Side-chain substitutions in a minibinder against a DUF2442 protein

The starting design is a 77-residue minibinder that lays its first and third helices against a DUF2442 domain-containing protein from Verrucomicrobiota. All structures and binding effects described here are computed, not measured.

Target sequence: MKATKNAKVPFGTAKYSPVKNVRYVSWEDAFDVEFDDGLCILEPHSTIRAANQISPDAKFDRLEIEDWTRSGFFVHYDNGQTAEVSWSFIRELAPEKFTRRGGPKNLKK

Starting binder sequence: NEEEKAKKKYYKFLEGEGHFLKDKDLSKLDEDSEEYQELKKEIEELLDILKNNKNLTLEELKEILKKIIAIMIKVNQ

Backbone model:
């Protein structure tokens, strides 16, 4: 099986697809986001924290998929802060994210 | 309370998505077309509603999100 390490999600060209699943990948400190169309994107935790002004000492507590339309997810921290991670943030903001097709078996470990 | 926390996170969520759509390159659509102009106007109206109305209900925020998604579907075919 071959992972596409250099694949990039083109800015503004991705067809809309709802979020199917999100999981925290602790060894990458990142969120693996799977969409209904089978695309998976590894979203770095650091960009989420910076964009949402998350306190440096706040620790990841839990995540939840946005429940009305599945157009993103929220990250909750142990200090009560919440980060908002929208579909566009995932697909358009960070041009050098790792992507793959298929389920979590495409990730190392 | 929990309702006010939910409103705050959804306001931020919606404003973020609206700005991405407002600035999005709609090169798949003819920039002079009525469709392009109508979509751009609708995005700006939704952002204006969010900016000027900080007392929307969760149900009103949900309806705005649905409109944003409908636009996303059209522009991302």

On helix 1, binder Y10 and F13 rest on the surface around target E66 and F74. Binder K9 and K12 form salt bridges with target E64 and E84, and binder E17 hydrogen-bonds to target S88. Further along, binder F20 covers target S88, F89, E92 and L93, and binder K24 pairs with E92. On helix 3, binder L58, L61, K62 and L65 gather around target W68, binder I69, M72 and I73 meet target Y16, and binder N76 touches target K15.

Substitutions are always in the binder. Each trial is built on, and compared with, the best design so far, called the parent.

Trial 1, F20D/N76H, ranks far worse than the starting design. The small aspartate only grazes target S86 and S88, giving up the broad contact of the phenyl ring, and binder E17 loses a hydrogen bond to S88. The histidine lies against target W87 instead of K15. Lost nonpolar packing is a plausible cause, although this pair cannot separate the two effects.

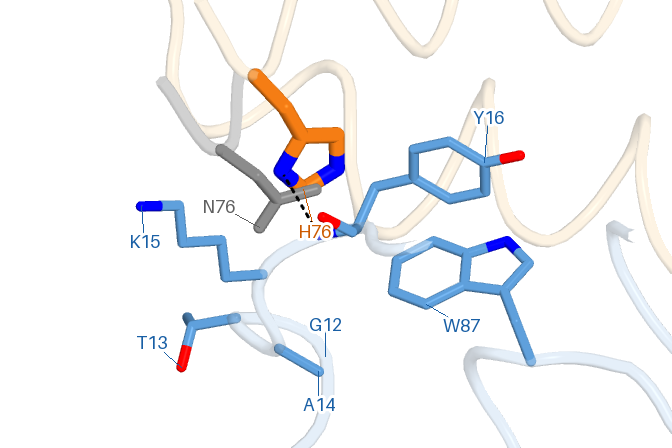
N76H among target A14, K15, Y16 and W87, with the old side chain in gray, the new one in orange and target residues in blue. Throughout, dashed lines are the polar contacts of just the one model drawn; the text counts only contacts that most of the models share.

Trial 2, G16K/N76H, is predicted to improve binding. Glycine made no steady contact, whereas lysine hydrogen-bonds to target N52 and the E84 backbone and forms a salt bridge with E84, as binder K12 loses its own. The histidine now nestles against target F11, K15, Y16 and W87, with a backbone hydrogen bond to Y16. Since N76H also appears in trial 1, its effect may depend on its companion. Both substitutions pass into the new parent.

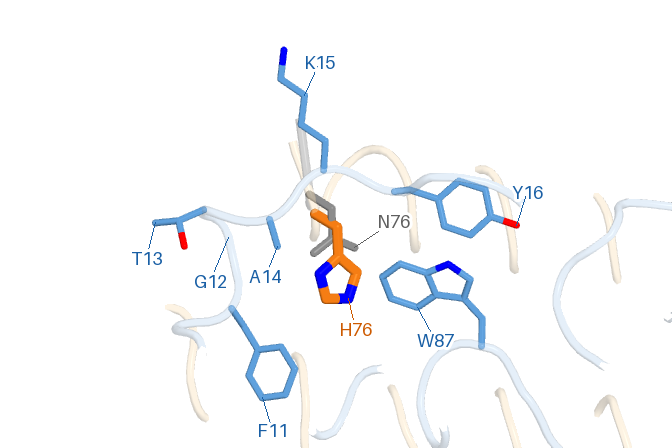
N76H beside target F11, K15, Y16 and W87.

Trial 3, E17R/M72A, is strongly disfavored by the calculation. Glutamate accepted hydrogen bonds from target S86 and S88, including the S88 backbone. Arginine, a donor, keeps a bond to S88 but leaves S86 and leans on target W87. Alanine still touches W87 but no longer reaches target Y16, and binder H76 also loses Y16. Both the polar network and the aromatic packing appear to suffer.

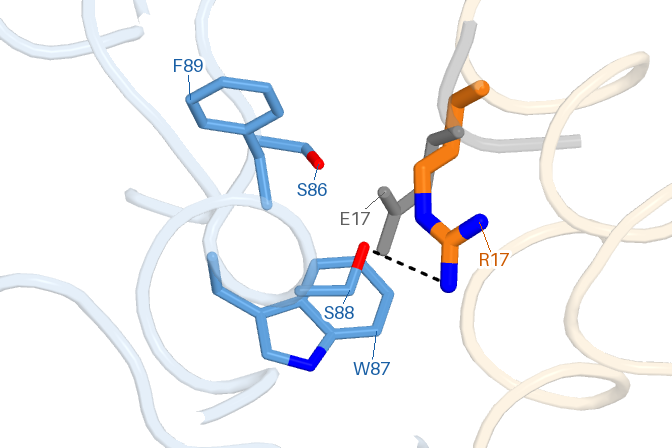
E17R near target S86, W87, S88 and F89.

Trial 4, K9E/L65R, ranks far below the parent. No reliable pose emerges, so any explanation rests on the old contacts. Glutamate would put a negative charge where lysine paired with target E64, and arginine would bring a charge to where leucine lay against target W68 and T69. Either could be costly.

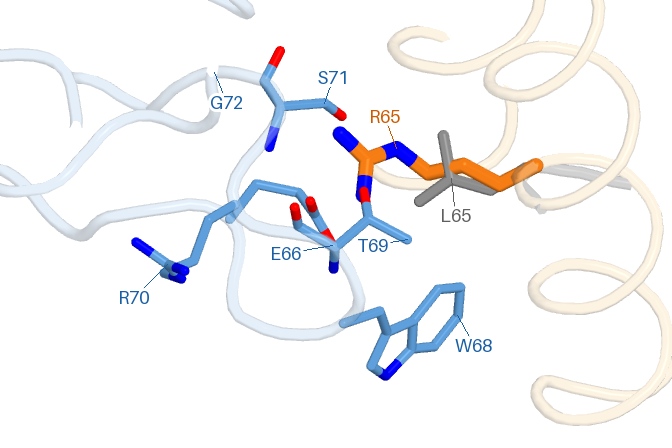
L65R, with the variant overlaid on the earlier pose, near target E66, W68, T69 and S71.

Trial 5, Y10L/K24Y, is predicted to impair binding severely, and its placement on the target is uncertain. The parent's tyrosine hydrogen-bonds to target E66 and D67 while its ring contacts E66, W68 and F74. Leucine has neither the hydroxyl nor the flat ring for this double role. Tyrosine at position 24 also cannot replace the salt bridge to target E92.

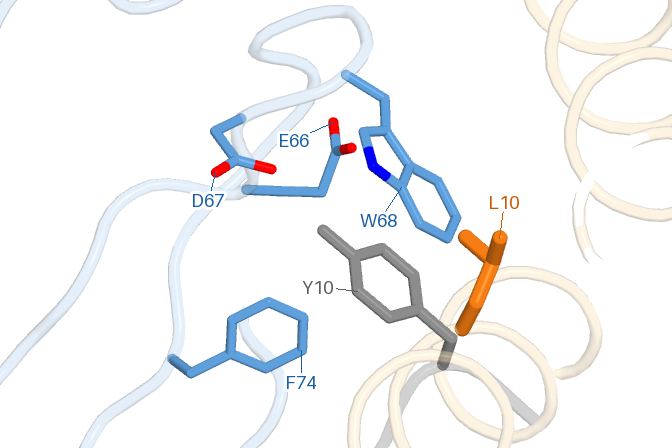
Y10L beside target E66, D67, W68 and F74.

Trial 6, F13W/L61M, ranks much worse, again without a trustworthy pose. Binder F13 fits among target E66, S71, G72, F74, E84 and S86, where the absence of a side chain on G72 probably makes room for its ring. An indole may be too large for that space. Methionine also replaces a branched leucine against target W68 with a more flexible chain.

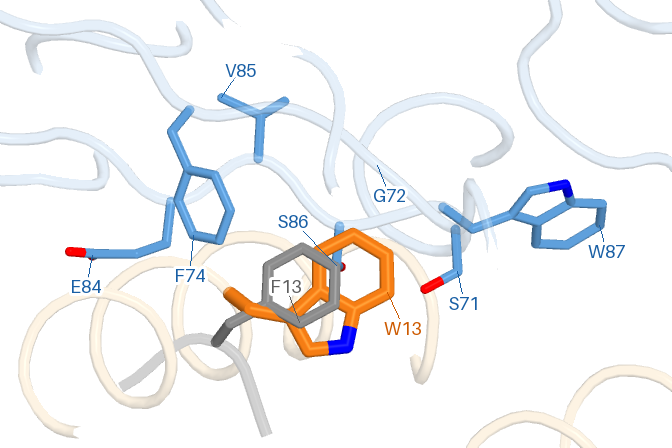
F13W, with the variant superimposed on the earlier pose, among target G72, F74, E84 and S86.

Trial 7, K62L/V75I, ranks about level with the parent and is not carried forward. Leucine lies on target W68 as lysine did, which suggests that the hydrocarbon part of the lysine supplies this contact. Neither valine nor isoleucine at position 75 steadily engages the target.

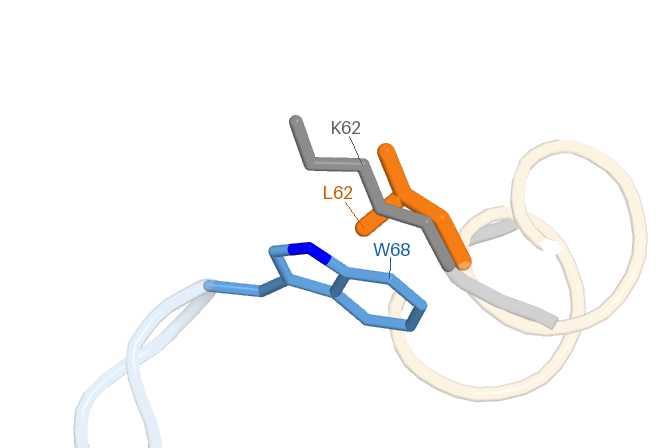
K62L next to target W68.

Trial 8, L61N/I69F, is heavily disfavored by the calculation, and no dependable pose is found. Asparagine would offer a polar amide to the face of target W68 in place of leucine. Phenylalanine would need more room than the isoleucine that sits among target Y16, T69 and S71. Poorer nonpolar contact and crowding are both possible.

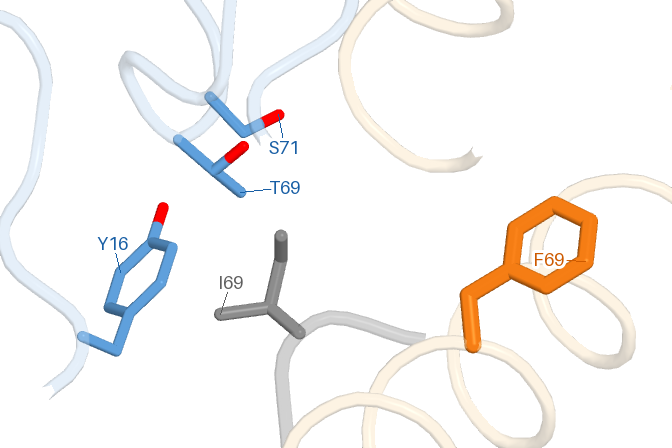
I69F, with the variant overlaid on the earlier pose, near target Y16, T69 and S71.

Trial 9, L65Y/I69L, ranks far worse. Tyrosine retains target W68 and T69, extends to E66 and S71, and hydrogen-bonds to E66 and T69. Leucine at position 69 keeps target Y16 and T69 but loses S71, as does binder F13, while binder K28 leaves target F11. The larger ring may disturb its neighbors, and added hydrogen bonds evidently do not guarantee a better prediction.

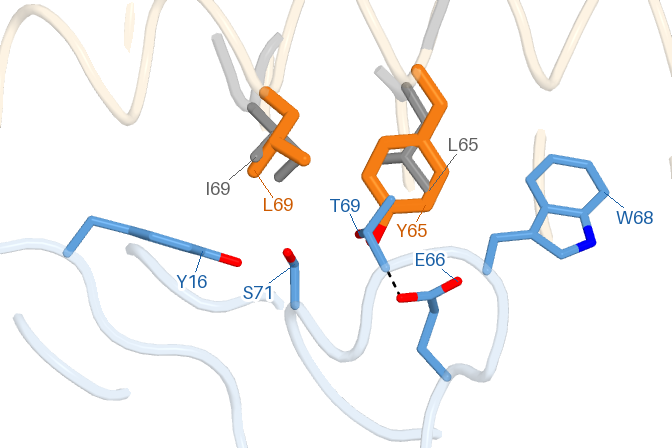
L65Y/I69L among target Y16, E66, W68, T69 and S71.

Trial 10, K12L/I73N, is predicted to impair binding. Leucine still touches target E84 and asparagine still touches target Y16, so the contacts alone do not explain the result. The chemistry may be less suitable, with a positive charge removed from beside a carboxylate and an amide placed against an aromatic ring.

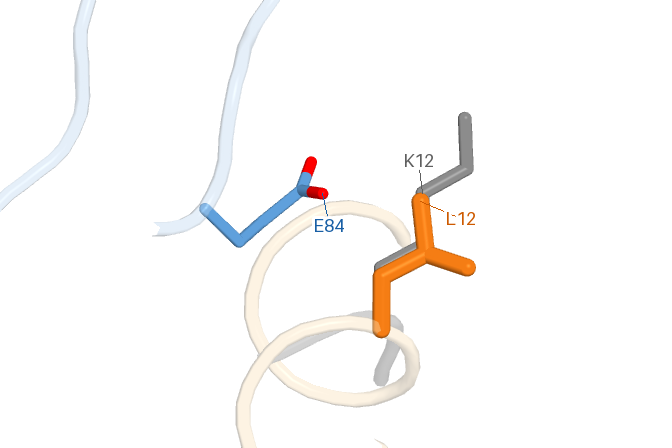
K12L beside target E84.

Trial 11, F13Y/L58V, falls far below the parent in rank. Tyrosine keeps most of the phenylalanine contacts and adds hydrogen bonds to target S71 and the backbone of S71 and G72. Binder E17, however, loses its packing and backbone hydrogen bond with target S88, while the shorter valine still reaches target W68. Accommodating the hydroxyl may unsettle helix 1, though valine, a poorer helix former than leucine, could share the cost.

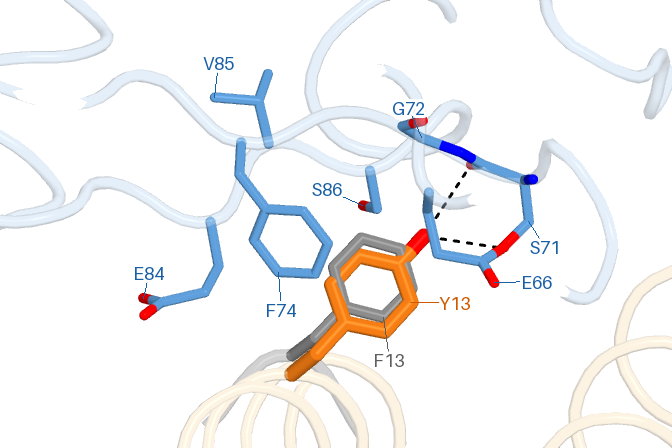
F13Y among target E66, S71, G72, F74, E84 and S86.

Trial 12, K24R/M72I, leaves the ranking essentially unchanged, and the parent stands. Arginine rests on target F11 instead of pairing with E92, while isoleucine preserves the methionine's contacts with target Y16 and W87. The E92 salt bridge therefore seems dispensable, and position 72 seems to tolerate another sizable nonpolar residue.

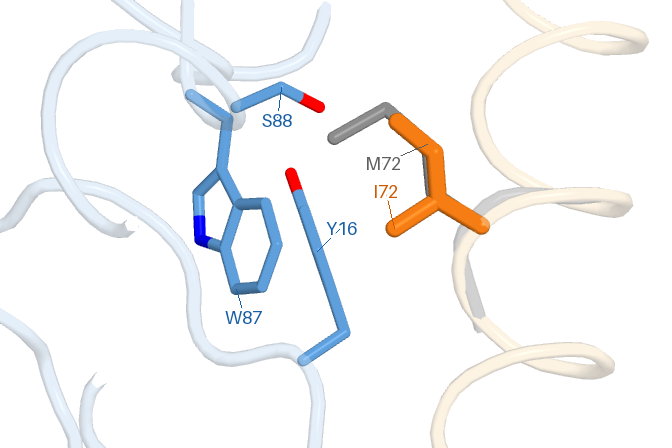
M72I near target Y16, W87 and S88.

Trial 13, E17I/L58E, is predicted to weaken binding greatly. Isoleucine touches target S86 but cannot make the glutamate's hydrogen bonds to S86 and S88. Glutamate at position 58 stays against target W68, where a carboxylate is probably a poorer partner than leucine. Binder H76 also loses target K15 and Y16. As in trial 3, replacing E17 accompanies a large decline, but it is not the only change.

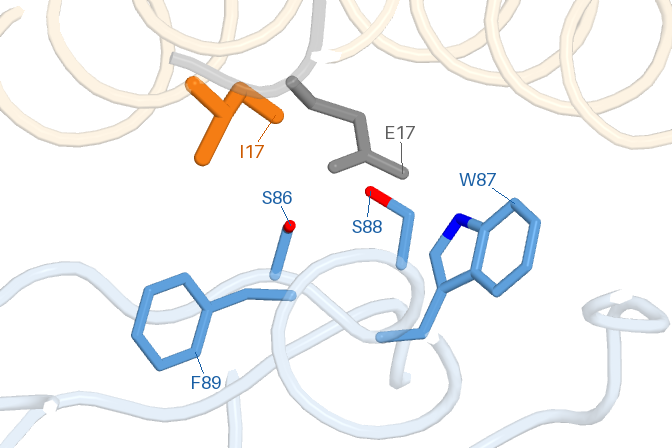
E17I near target S86, W87, S88 and F89.

Trial 14, F13H/L61V, ranks far worse, with no convincing placement on the target. Histidine is smaller and more polar than the phenylalanine lying against target G72 and F74, and valine has less reach toward target W68 than leucine. Together with trials 6 and 11, this suggests that the site suits a plain phenyl ring, although each of these variants also alters a leucine at W68.

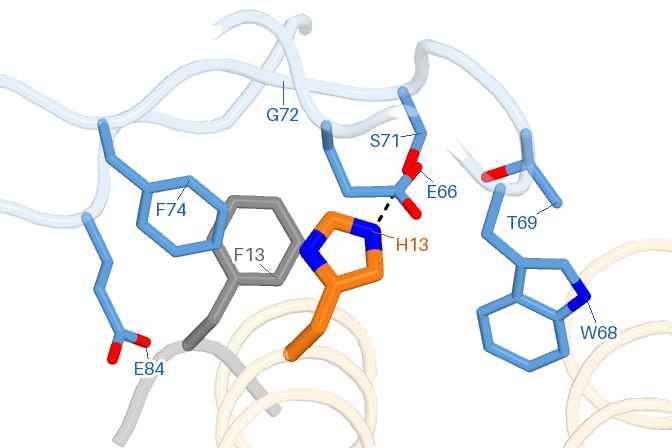
F13H among target E66, S71, G72, F74 and E84.

Trial 15, L58I/K62I, is disfavored by the calculation. Both isoleucines maintain contact with target W68, while binder H76 loses its backbone hydrogen bond to target Y16. The contacts offer little explanation, since that bond is also lost in the neutral trial 12. Branching close to the backbone may suit helix 3 poorly at these positions.

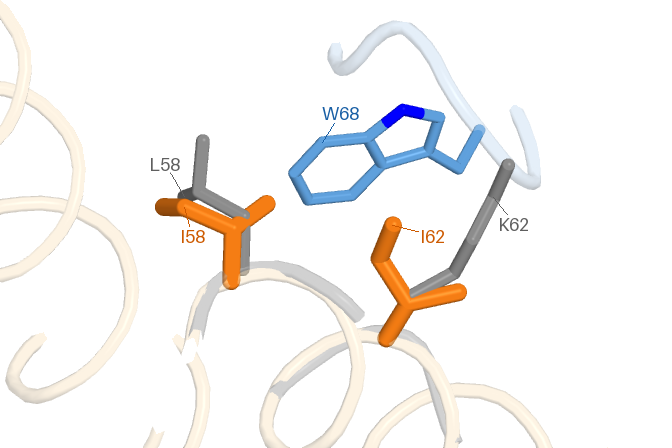
L58I/K62I beside target W68.

Trial 16, L65F/H76N, is predicted to impair binding markedly. Phenylalanine keeps target W68 and T69 and extends to E66, while binder Y10 loses its hydrogen bond to E66 and binder F13 loses target S71. As in trial 9, a ring at position 65 seems to crowd its neighbors. The restored asparagine retains target W87 and the backbone bond to Y16, but lacks the histidine's packing on F11, K15 and Y16.

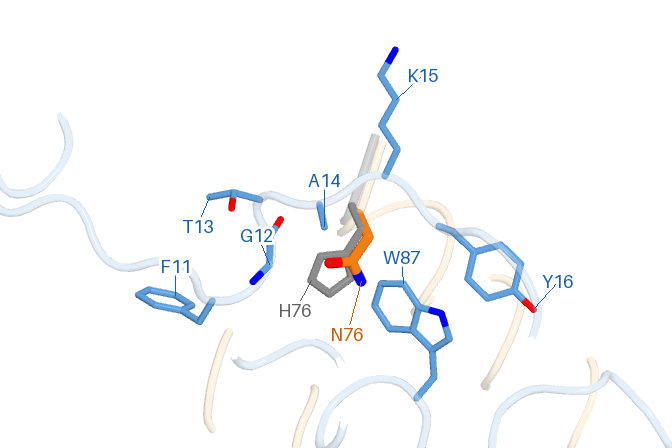
H76N beside target F11, K15, Y16 and W87.

Trial 17, K9R/K62Q, ranks worse. Arginine preserves the salt bridge to target E64 and the contact with F74, and also reaches the target's H76 and T82. Glutamine remains against target W68. Nothing obvious is lost, so the contacts leave this decline unexplained.

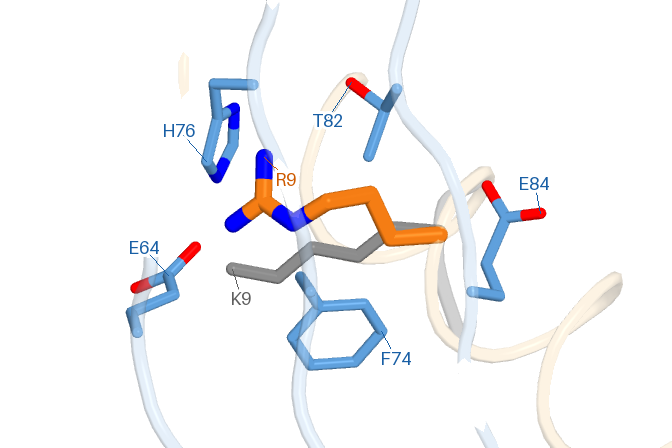
K9R near target E64, F74, H76 and T82.

Trial 18, F20D/K24I, is favored by the calculation. Aspartate gives up the ring's contacts with target S88, F89 and E92 and hydrogen-bonds to S86. Isoleucine trades the E92 salt bridge for packing on S88 and E92. Elsewhere, binder Y10 bonds to the target D67 backbone, binder K12 regains its salt bridge with target E84, and binder E17 bonds to target S71, while Y10 and F13 shed some packing.

F20D was also part of the strongly disfavored trial 1, which lacked both K16 and I24. Here isoleucine may cover part of the surface the phenylalanine vacates, leaving aspartate free to play a polar role. Both substitutions enter the new parent.

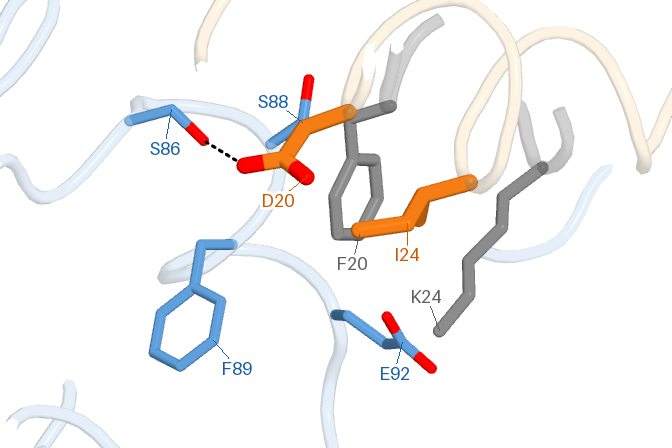
F20D/K24I near target S86, S88, F89 and E92.

Trial 19, K16G/E31K, ranks far worse than this parent. Glycine forfeits the lysine's hydrogen bonds to target N52 and the A51 backbone, along with its packing on E84. The binder shifts, and its E17 loses target S71 and its packing on S86. Position 31 lies in a loop and has no steady target contact with either residue. The loss of K16 is thus the likelier cause, perhaps also because glycine destabilizes helices, though an effect of the charge reversal cannot be excluded.

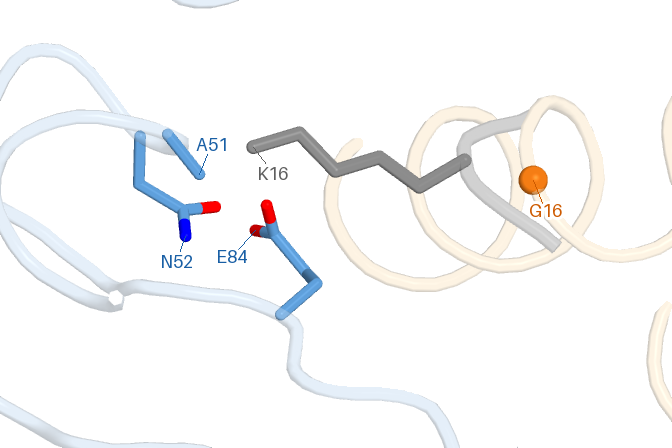
K16G near target A51, N52 and E84.

The best design overall is that of trial 18, which carries G16K/F20D/K24I/N76H. It ranks far better than the starting design, and its interface is predicted with confidence.

Final binder sequence: NEEEKAKKKYYKFLEKEGHDLKDIDLSKLDEDSEEYQELKKEIEELLDILKNNKNLTLEELKEILKKIIAIMIKVHQ

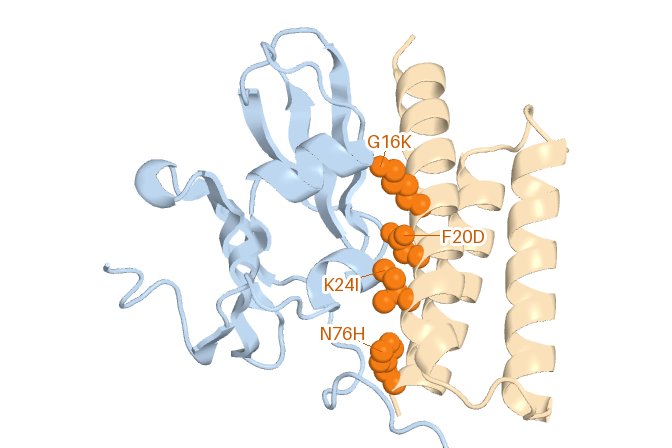
The final complex, with the target in pale blue, the binder in pale orange and side chains that differ from the start as orange spheres.

Because the substitutions come in pairs, the preferences at single positions are inferences. On helix 1, the predictions favor lysines at 9 and 12 facing target E64 and E84, and a lysine at 16 reaching target A51, N52 and E84. They favor tyrosine at 10 for hydrogen bonds to target E66 and D67, and phenylalanine at 13 against target G72 and F74. Glutamate at 17 supplies hydrogen-bond acceptors around target S71, S86 and W87. Aspartate at 20 suits target S86 when accompanied by K16 and by I24, which covers target S88 and E92.

On helix 3, the predictions favor leucines at 58, 61 and 65 around target W68, with lysine or leucine at 62. Target Y16 and W87 are best met by isoleucines at 69 and 73, methionine or isoleucine at 72, and histidine at 76, which also touches target K15.

The calculations argue against a negative charge facing target E64, glycine at 16, loss of the carboxylate at 17, other rings at 13, and aromatic or charged residues at 65. They also discourage polar or shortened replacements for the nonpolar residues against target W68 and Y16. Throughout, a side chain that matches its site in size and chemistry tends to rank better than one that merely touches more of the target.